Biochemist: The target is a DUF4783 domain-containing protein from Marinilabiliaceae: MIFLLTPWWLLSQGVRQAPLPPQVVEAVRKGDVTRLTPYLNDKIELVLPGESGIFSKEQAHFILKNFFADNKVSSFQVLHYGTRQSATFAIGEYKCINEHYRIYFLVKTGKENRPLIHQIRIEKQE

The starting minibinder is: MELKVGKDNEYIVRVSYNEDDGLYYVSLYYKDNDPDKNSPKIDAFDTEEEAEEFAKEIKEQFEEQQ

Computed backbone of the complex, before any changes:
């Protein structure tokens, strides 16, 4: 073996451009705010029908809990995503029995390489 | 600048200028929605060129997913 080895795994480690973390997708798919909450940033922008602003993680937990309770999920899937540097933005489809929603996520890698959700926007599909 | 992106060109990436702070914003929203009412601000840039480059990156990445 006479070729110089470039350690491709070092380059791969520098490219952490996954879509939404799988744990976030699964939490939304189950309507499980308790599993979702650890991924919320301490200050998070929420834009929902009838409620918008910048909230604490604790306030956002309550707001999202109410949304999931009022809109019981039947399916959720990510339709589109993109990344730039340490941020991921994604568009998902959240279906209930009688309502369909689009959900937008903005996720940034914070300290300790933890992905944290900085923005969630929820709008009805009409 | 507005670019149609995503499945069936149903989403729009818009670059807009805010005279109050002098920044160029990139927004992503579903077609026919009012971007001031429902658009998430993904990022802001000091120059139009930077914002337009980001908008084109979004379009390219969404196209790779089809």
């Amino acid at each position: 073996m006479i070729f110089l080895l470039t350690p491709w795994w070092l380059l791969s480690q520098g490219v952490r451009q996954a879509p939404l973390p799988p744990q976030v997708v699964e939490a939304v798919r189950k309507g499980d705010v308790t599993r979702l909450t650890p991924y919320l940033n301490d200050k998070i922008e929420l834009v929902l029908p009838g409620e918008s602003g910048i909230f604490s993680k604790e306030q956002a937990h309550f707001i999202l809990k109410n949304f999931f309770a009022d809109n019981k999920v039947s399916s959720f899937q990510v339709l589109h995503y993109g990344t730039r540097q340490s941020a991921t933005f994604a568009i998902g489809e959240y279906k209930c029995i009688n309502e369909h929603y689009r959900i937008y996520f903005l996720v940034k890698t914070g300290k300790e390489n933890r992905p944290l959700i900085h923005q969630i926007r929820i709008e009805k599909q009409e | 600048m507005e670019l149609k992106v995503g499945k069936d060109n149903e989403y729009i990436v818009r670059v807009s200028y805010n005279e109050d702070d002098g920044l160029y914003y990139v927004s992503l929203y579903y077609k026919d929605n009012d971007p001031d009412k429902n658009s998430p601000k993904i990022d802001a840039f000091d120059t139009e060129e930077e914002a337009e480059e980001f908008a084109k990156e979004i379009k390219e990445q969404f196209e790779e997913q089809q």

Every structure and binding outcome we discuss is computed, not measured.

The first candidate makes I58Y and F62W in the binder's helix. Both original residues touch target F89, and F62 also meets target H80, Y81 and I91. Can it out-bind our reference, the starting design?

Structural biologist: No, it is predicted to fall far short, with no reliable bound arrangement. The larger rings may crowd this patch, though neither can be blamed alone.

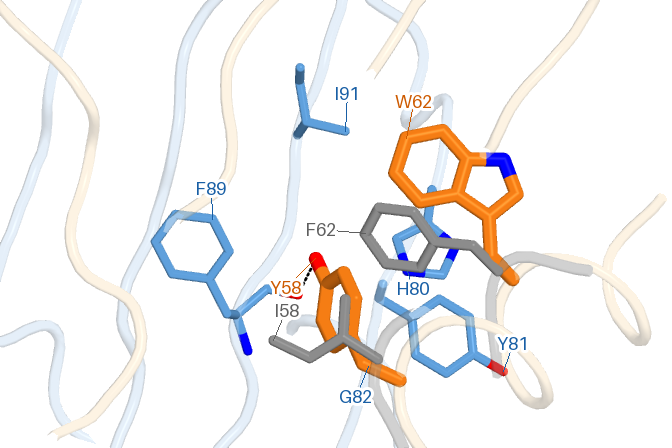
Binder edits I58Y and F62W near target H80, F89 and I91, with old side chains gray, new ones orange and target residues blue. In every panel, a dashed line is a polar contact in that particular model; the text counts only contacts that most of the models share.

Biochemist: Binder Y11, on strand 2, touches target H80, I91 and R102, while helix residue E57 forms a salt bridge with target R84. Do Y11W and E57F tighten or loosen the modelled complex?

Structural biologist: They loosen it. W11 trades target H80 for Y104, and F57 spreads across target R84, F89 and nearby residues. Losing the salt bridge may contribute, as may binder I42 and F54 leaving target F89.

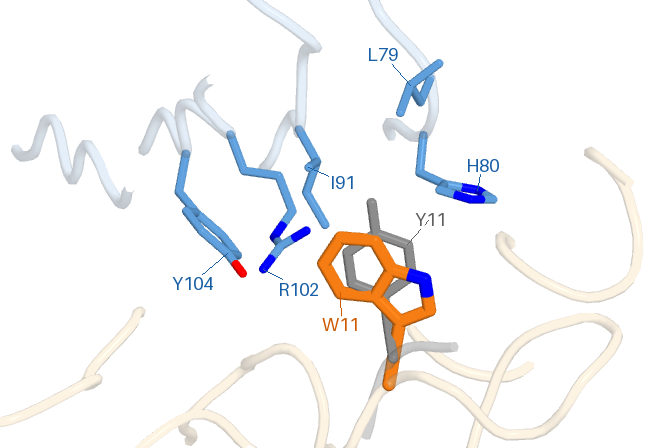
Y11W beside target H80, I91, R102 and Y104.

Biochemist: The backbone of binder loop residue N38 hydrogen-bonds to target R121. Would N38E, with F62H at the helix's contact with target F89, be a gain or a loss?

Structural biologist: A large predicted loss, leaving no convincing complex. Histidine may be too polar to replace phenylalanine here, but the edits aren't separated.

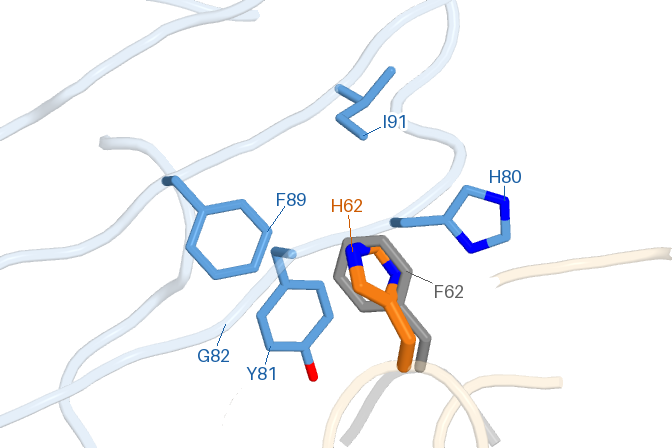
F62H beside target H80, Y81, F89 and I91.

Biochemist: On strand 3, binder Y30 rests against target R102 and makes a backbone hydrogen bond to target Y104. Does Y30E with N38E undermine what the reference does well?

Structural biologist: Yes, severely, in the prediction. The binder's placement becomes uncertain, perhaps because glutamate cannot supply tyrosine's flat packing surface, although N38E could also be responsible.

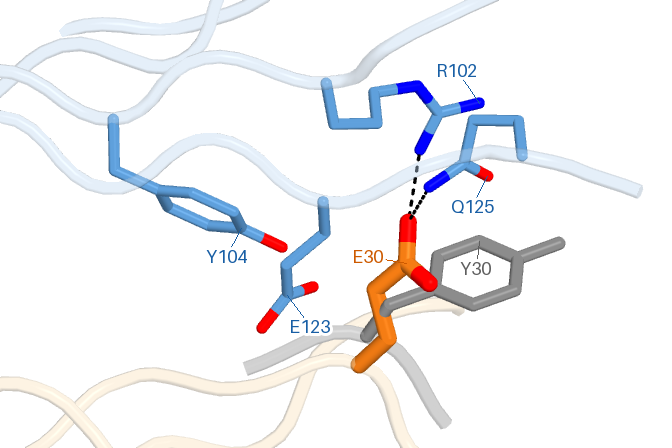
Y30E near target R102, Y104 and E123.

Biochemist: Binder F45, on strand 4, grazes target R84, and F62 covers target H80, Y81, F89 and I91. What consequence do F45H and F62L have?

Structural biologist: Predicted binding becomes weaker. H45 remains marginal, while L62 loses target Y81 and I91. Leucine probably covers the patch less fully, though binder I42 and F54 also lose contact with target F89.

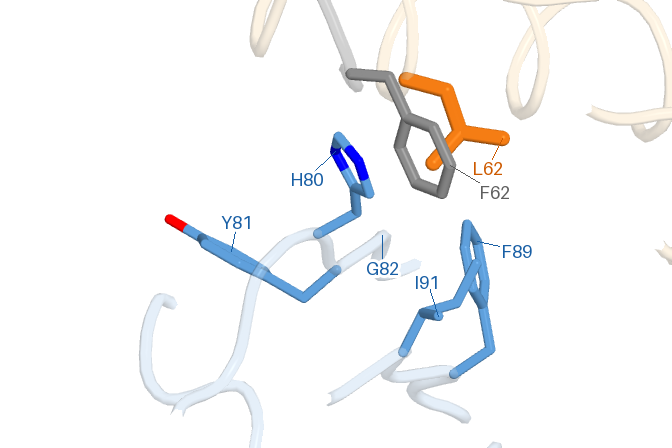
F62L with target H80, Y81, F89 and I91.

Biochemist: Binder D43, also on strand 4, has no lasting target contact. Does D43Y retain less affinity than the reference?

Structural biologist: Yes, it is expected to retain far less, and no dependable pose emerges. The original contacts don't explain why.

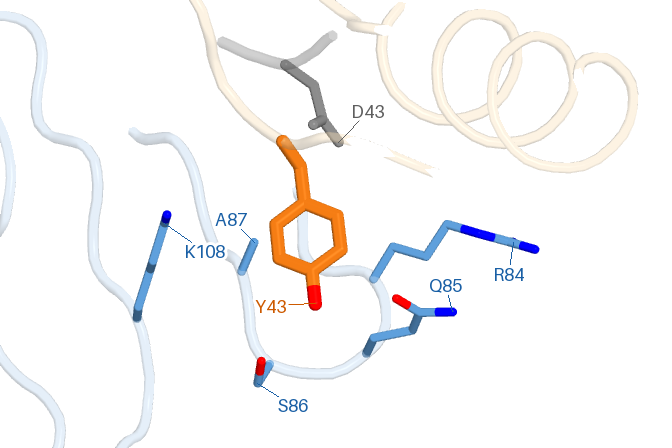
D43Y near target R84, Q85 and K108.

Biochemist: At the helix's end, binder Q65 lies against target Y81 and hydrogen-bonds to its backbone. Can Q65L, with F62H in the adjoining patch, out-bind the reference?

Structural biologist: No, its predicted binding is much poorer, without a settled pose. Leucine's side chain cannot hydrogen-bond, and every candidate replacing F62 so far has suffered, though always with another edit present.

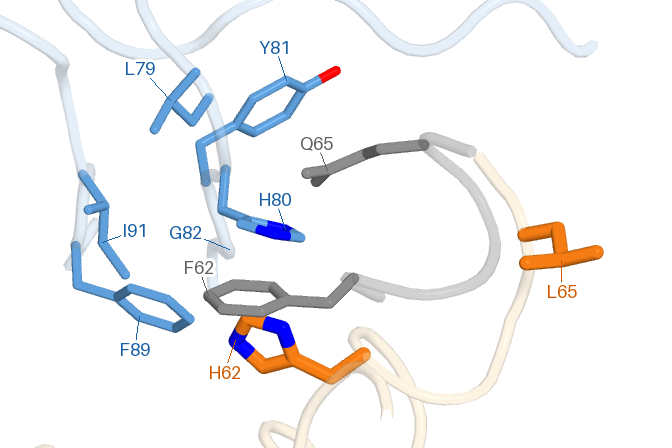
F62H and Q65L near target H80, Y81 and F89.

Biochemist: Binder P40, on strand 4, sits against target R121. Does P40L tighten or loosen the modelled complex?

Structural biologist: It tightens it, and becomes the reference. L40 keeps target R121 and reaches Y104 and Q119, while binder K37 and N38 gain hydrogen bonds to that arginine. A few contacts elsewhere lapse, but leucine seems to cover surface that proline leaves exposed.

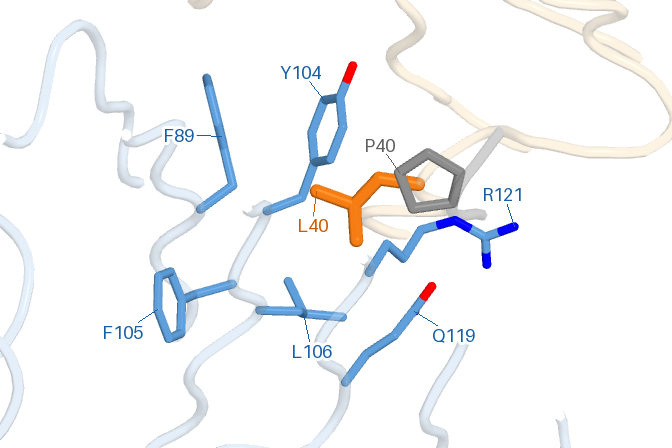
P40L among target Y104, Q119 and R121.

Biochemist: Binder loop residue N33 hydrogen-bonds to target E123, and I42 on strand 4 touches target F89. Would N33D with I42V be a gain or a loss?

Structural biologist: Neither, by prediction, so the reference stays. V42 still reaches target F89, while D33 puts negative charge beside target E123. New hydrogen bonds from binder K7 and Q65 to target H80 may offset that repulsion.

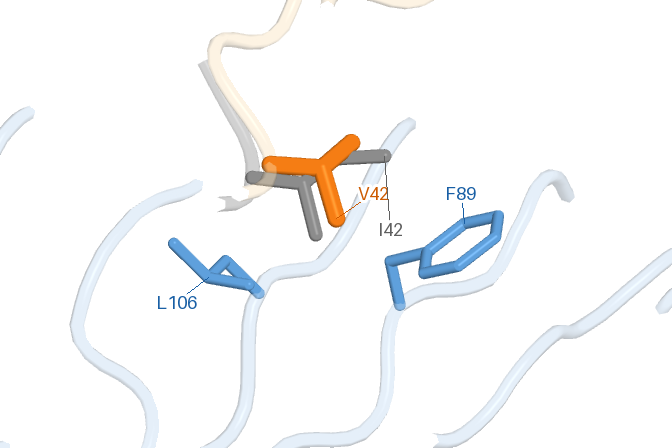
I42V beside target F89 and L106.

Biochemist: Binder loop residue K37 bonds through its backbone to target R121. Does K37L undermine the reference?

Structural biologist: No, its predicted binding keeps pace, though the edit isn't retained. L37 only brushes that arginine, suggesting the hydrogen bond is dispensable.

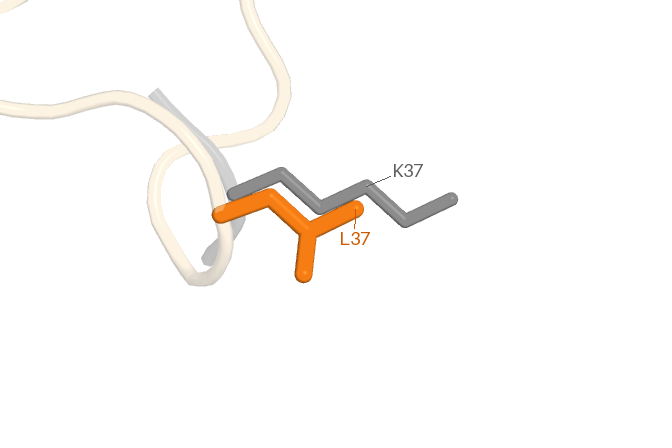
K37L, with no target residue close enough to draw.

Biochemist: Binder loop residue G6 skims target H80, and Q65 holds target Y81. What do G6N and Q65R do to binding?

Structural biologist: It becomes much weaker in the model. Yet N6 packs against target H80, and R65 adds a hydrogen bond to target Y81. Binder Y30 does lose its backbone bond to target Y104, but the local contacts don't explain such a drop.

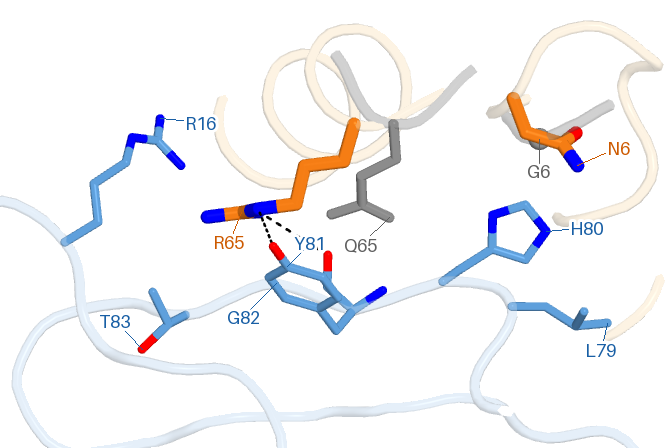
G6N and Q65R near target H80 and Y81.

Biochemist: Binder E64, in the helix, makes no persistent target contact. Does E64A retain less affinity than the reference?

Structural biologist: No, predicted affinity is about the same, and the reference stands. Alanine doesn't engage the target either, which probably explains the tolerance.

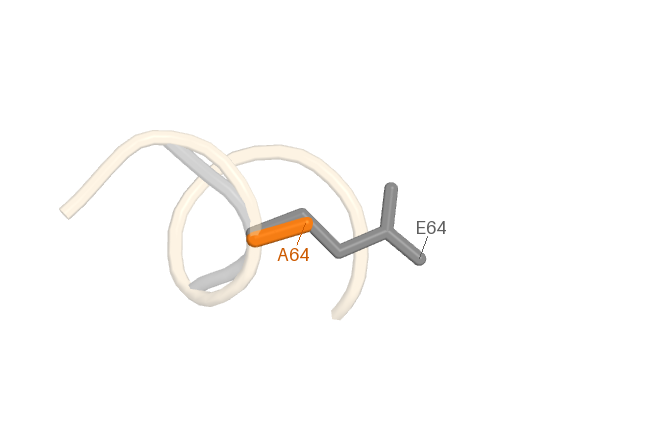
E64A, with no target residue within drawing range.

Biochemist: Binder K56 is another helix residue without a steady target partner. Can K56Y out-bind the reference?

Structural biologist: No, it ties in the prediction and isn't carried forward. Tyrosine finds no partner either. Binder F62 loses target I91, apparently at little cost.

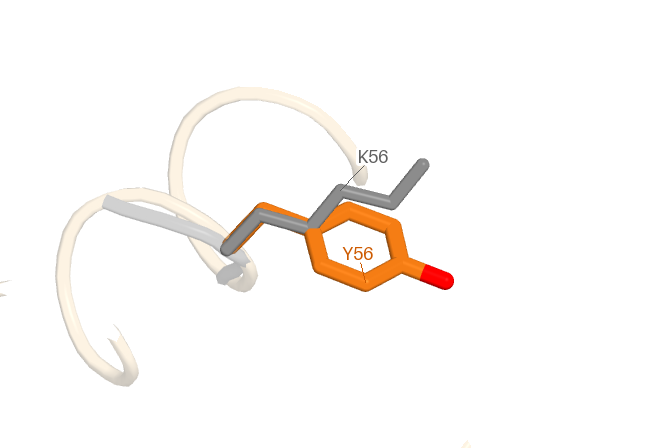
K56Y, with no target residue near enough to show.

Biochemist: Binder Y30 engages target R102 and Y104, and L40 covers target Y104, Q119 and R121. Do Y30I and L40Q tighten or loosen the modelled complex?

Structural biologist: They loosen it greatly. I30 makes only glancing contacts, and Q40 hydrogen-bonds to target Q119 but leaves R121. New polar contacts, including a salt bridge from binder E10 to target R102, seem unable to replace the lost packing.

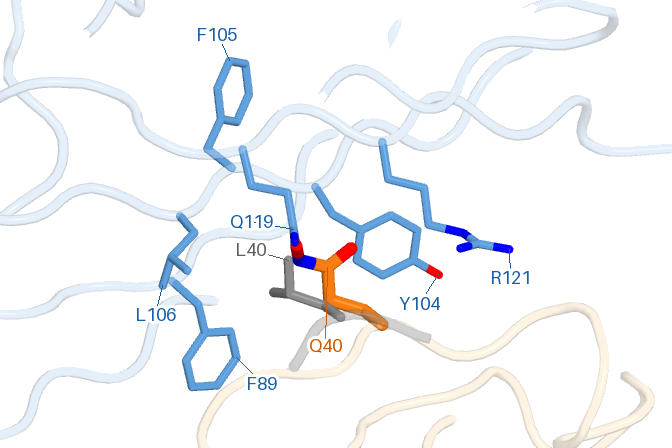
L40Q among target Y104, Q119 and R121.

Biochemist: Would L40I at that same patch, with F45L where the binder grazes target R84, be a gain or a loss?

Structural biologist: A predicted loss. I40 swaps target R121 for L106, L45 has no steady contact, and binder Y30 and K37 lose backbone bonds to the target. Isoleucine's branching near the backbone may fit less well, though F45L could contribute.

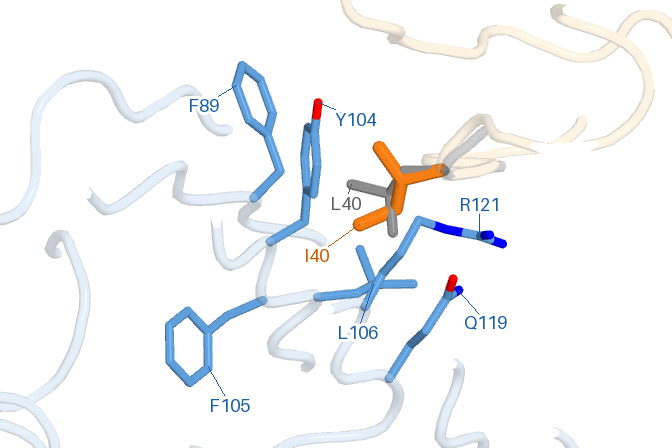
L40I near target Y104, L106, Q119 and R121.

Biochemist: On strand 3, binder L28 touches target F89 and I91, while loop residue N38 now hydrogen-bonds to target R121 and E123. Do L28I and N38D undermine the reference?

Structural biologist: No, they improve its predicted binding, and both join the reference. I28 keeps only target F89, and D38 scarcely reaches target R121, so the contacts don't explain the gain. Attraction between aspartate and arginine is one possibility.

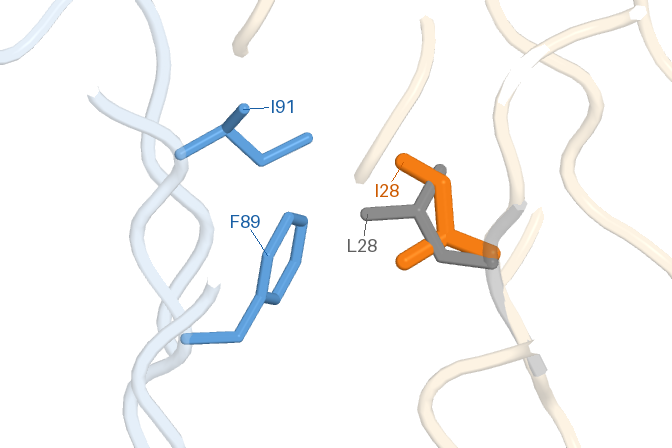
L28I beside target F89 and I91.

Biochemist: Binder I28 rests on target F89, and loop residue S39 makes a backbone bond to target R121. Does I28Y with S39D retain less affinity?

Structural biologist: Yes, far less is predicted, with no trustworthy placement. Tyrosine may be too bulky where leucine and isoleucine fit, but S39D's share is unknown.

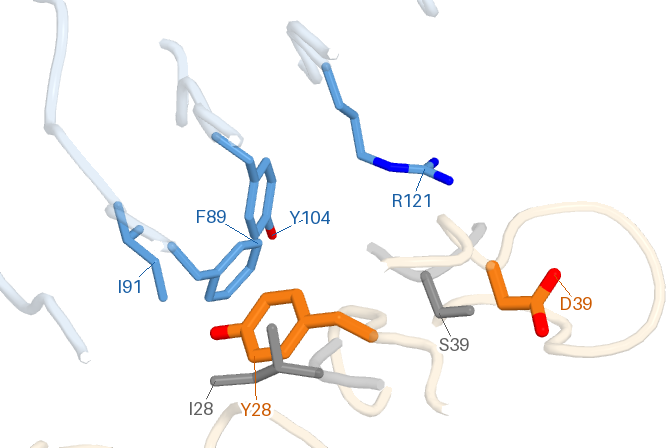
I28Y and S39D near target F89, I91, Y104 and R121.

Biochemist: Binder L40 now contacts target F89, Y104, Q119 and R121, while helix residue E57 just brushes target R84. What consequence do L40F and E57Q have?

Structural biologist: Predicted binding becomes stronger, and both edits are kept. F40 leaves target F89 but adds F105 and L106, while Q57 stays peripheral. Binder D38 gains a salt bridge to target R121, and binder K41 a backbone bond to target Q119. The ring's broader packing is a plausible reason, though neither edit is isolated.

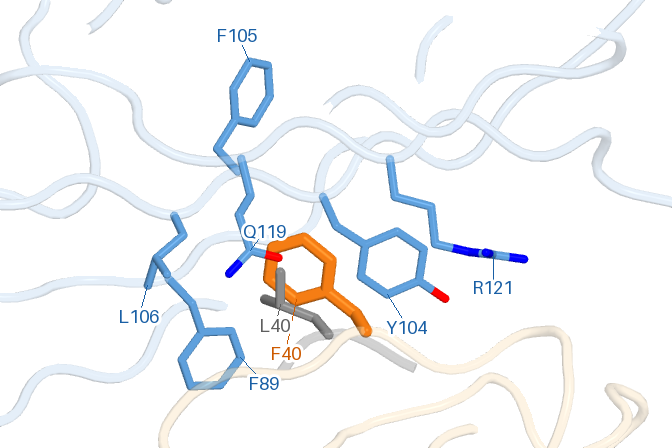
L40F among target Y104, F105, L106, Q119 and R121.

Biochemist: Which design is best overall?

Structural biologist: That candidate, carrying L28I, N38D, P40F and E57Q relative to the start. It has a confidently modelled interface and far better predicted binding than the starting design: MELKVGKDNEYIVRVSYNEDDGLYYVSIYYKDNDPDKDSFKIDAFDTEEEAEEFAKQIKEQFEEQQ

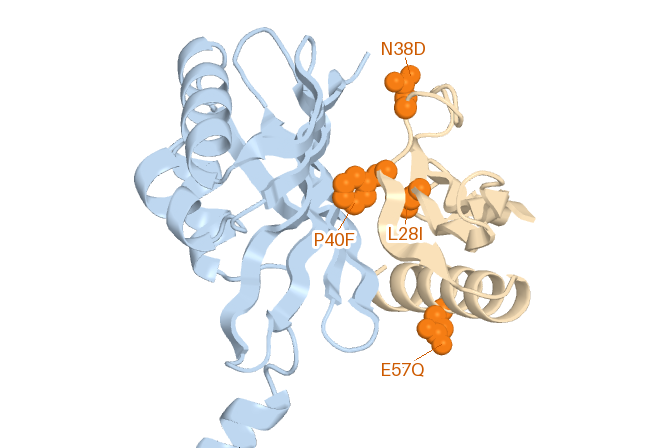
The whole final complex, with the target pale blue, the binder pale orange and side chains that differ from the start as orange spheres.

Biochemist: So what does this target want from a binder?

Structural biologist: The predictions favor well-fitted hydrophobic packing across its strands. At binder position 40, that means leucine or, in the best design, phenylalanine against target Y104, Q119 and R121. Around target F89, they favor aliphatic side chains at binder positions 28, 42 and 58, with phenylalanine at 62. Binder Y11 and Y30 supply rings against target R102.

Polar contacts complete the interface: binder D38 pairs with target R121, while binder Q61 and Q65 hydrogen-bond to the backbones of target T83 and Y81. Binder positions 37, 56 and 64 tolerate the edits tried.

The predictions argue against D43Y. Less certainly, because those edits come in pairs, they also discourage replacing binder Y30, F62 or Q65, putting tyrosine at 28 or 58, and using glutamine or isoleucine at 40.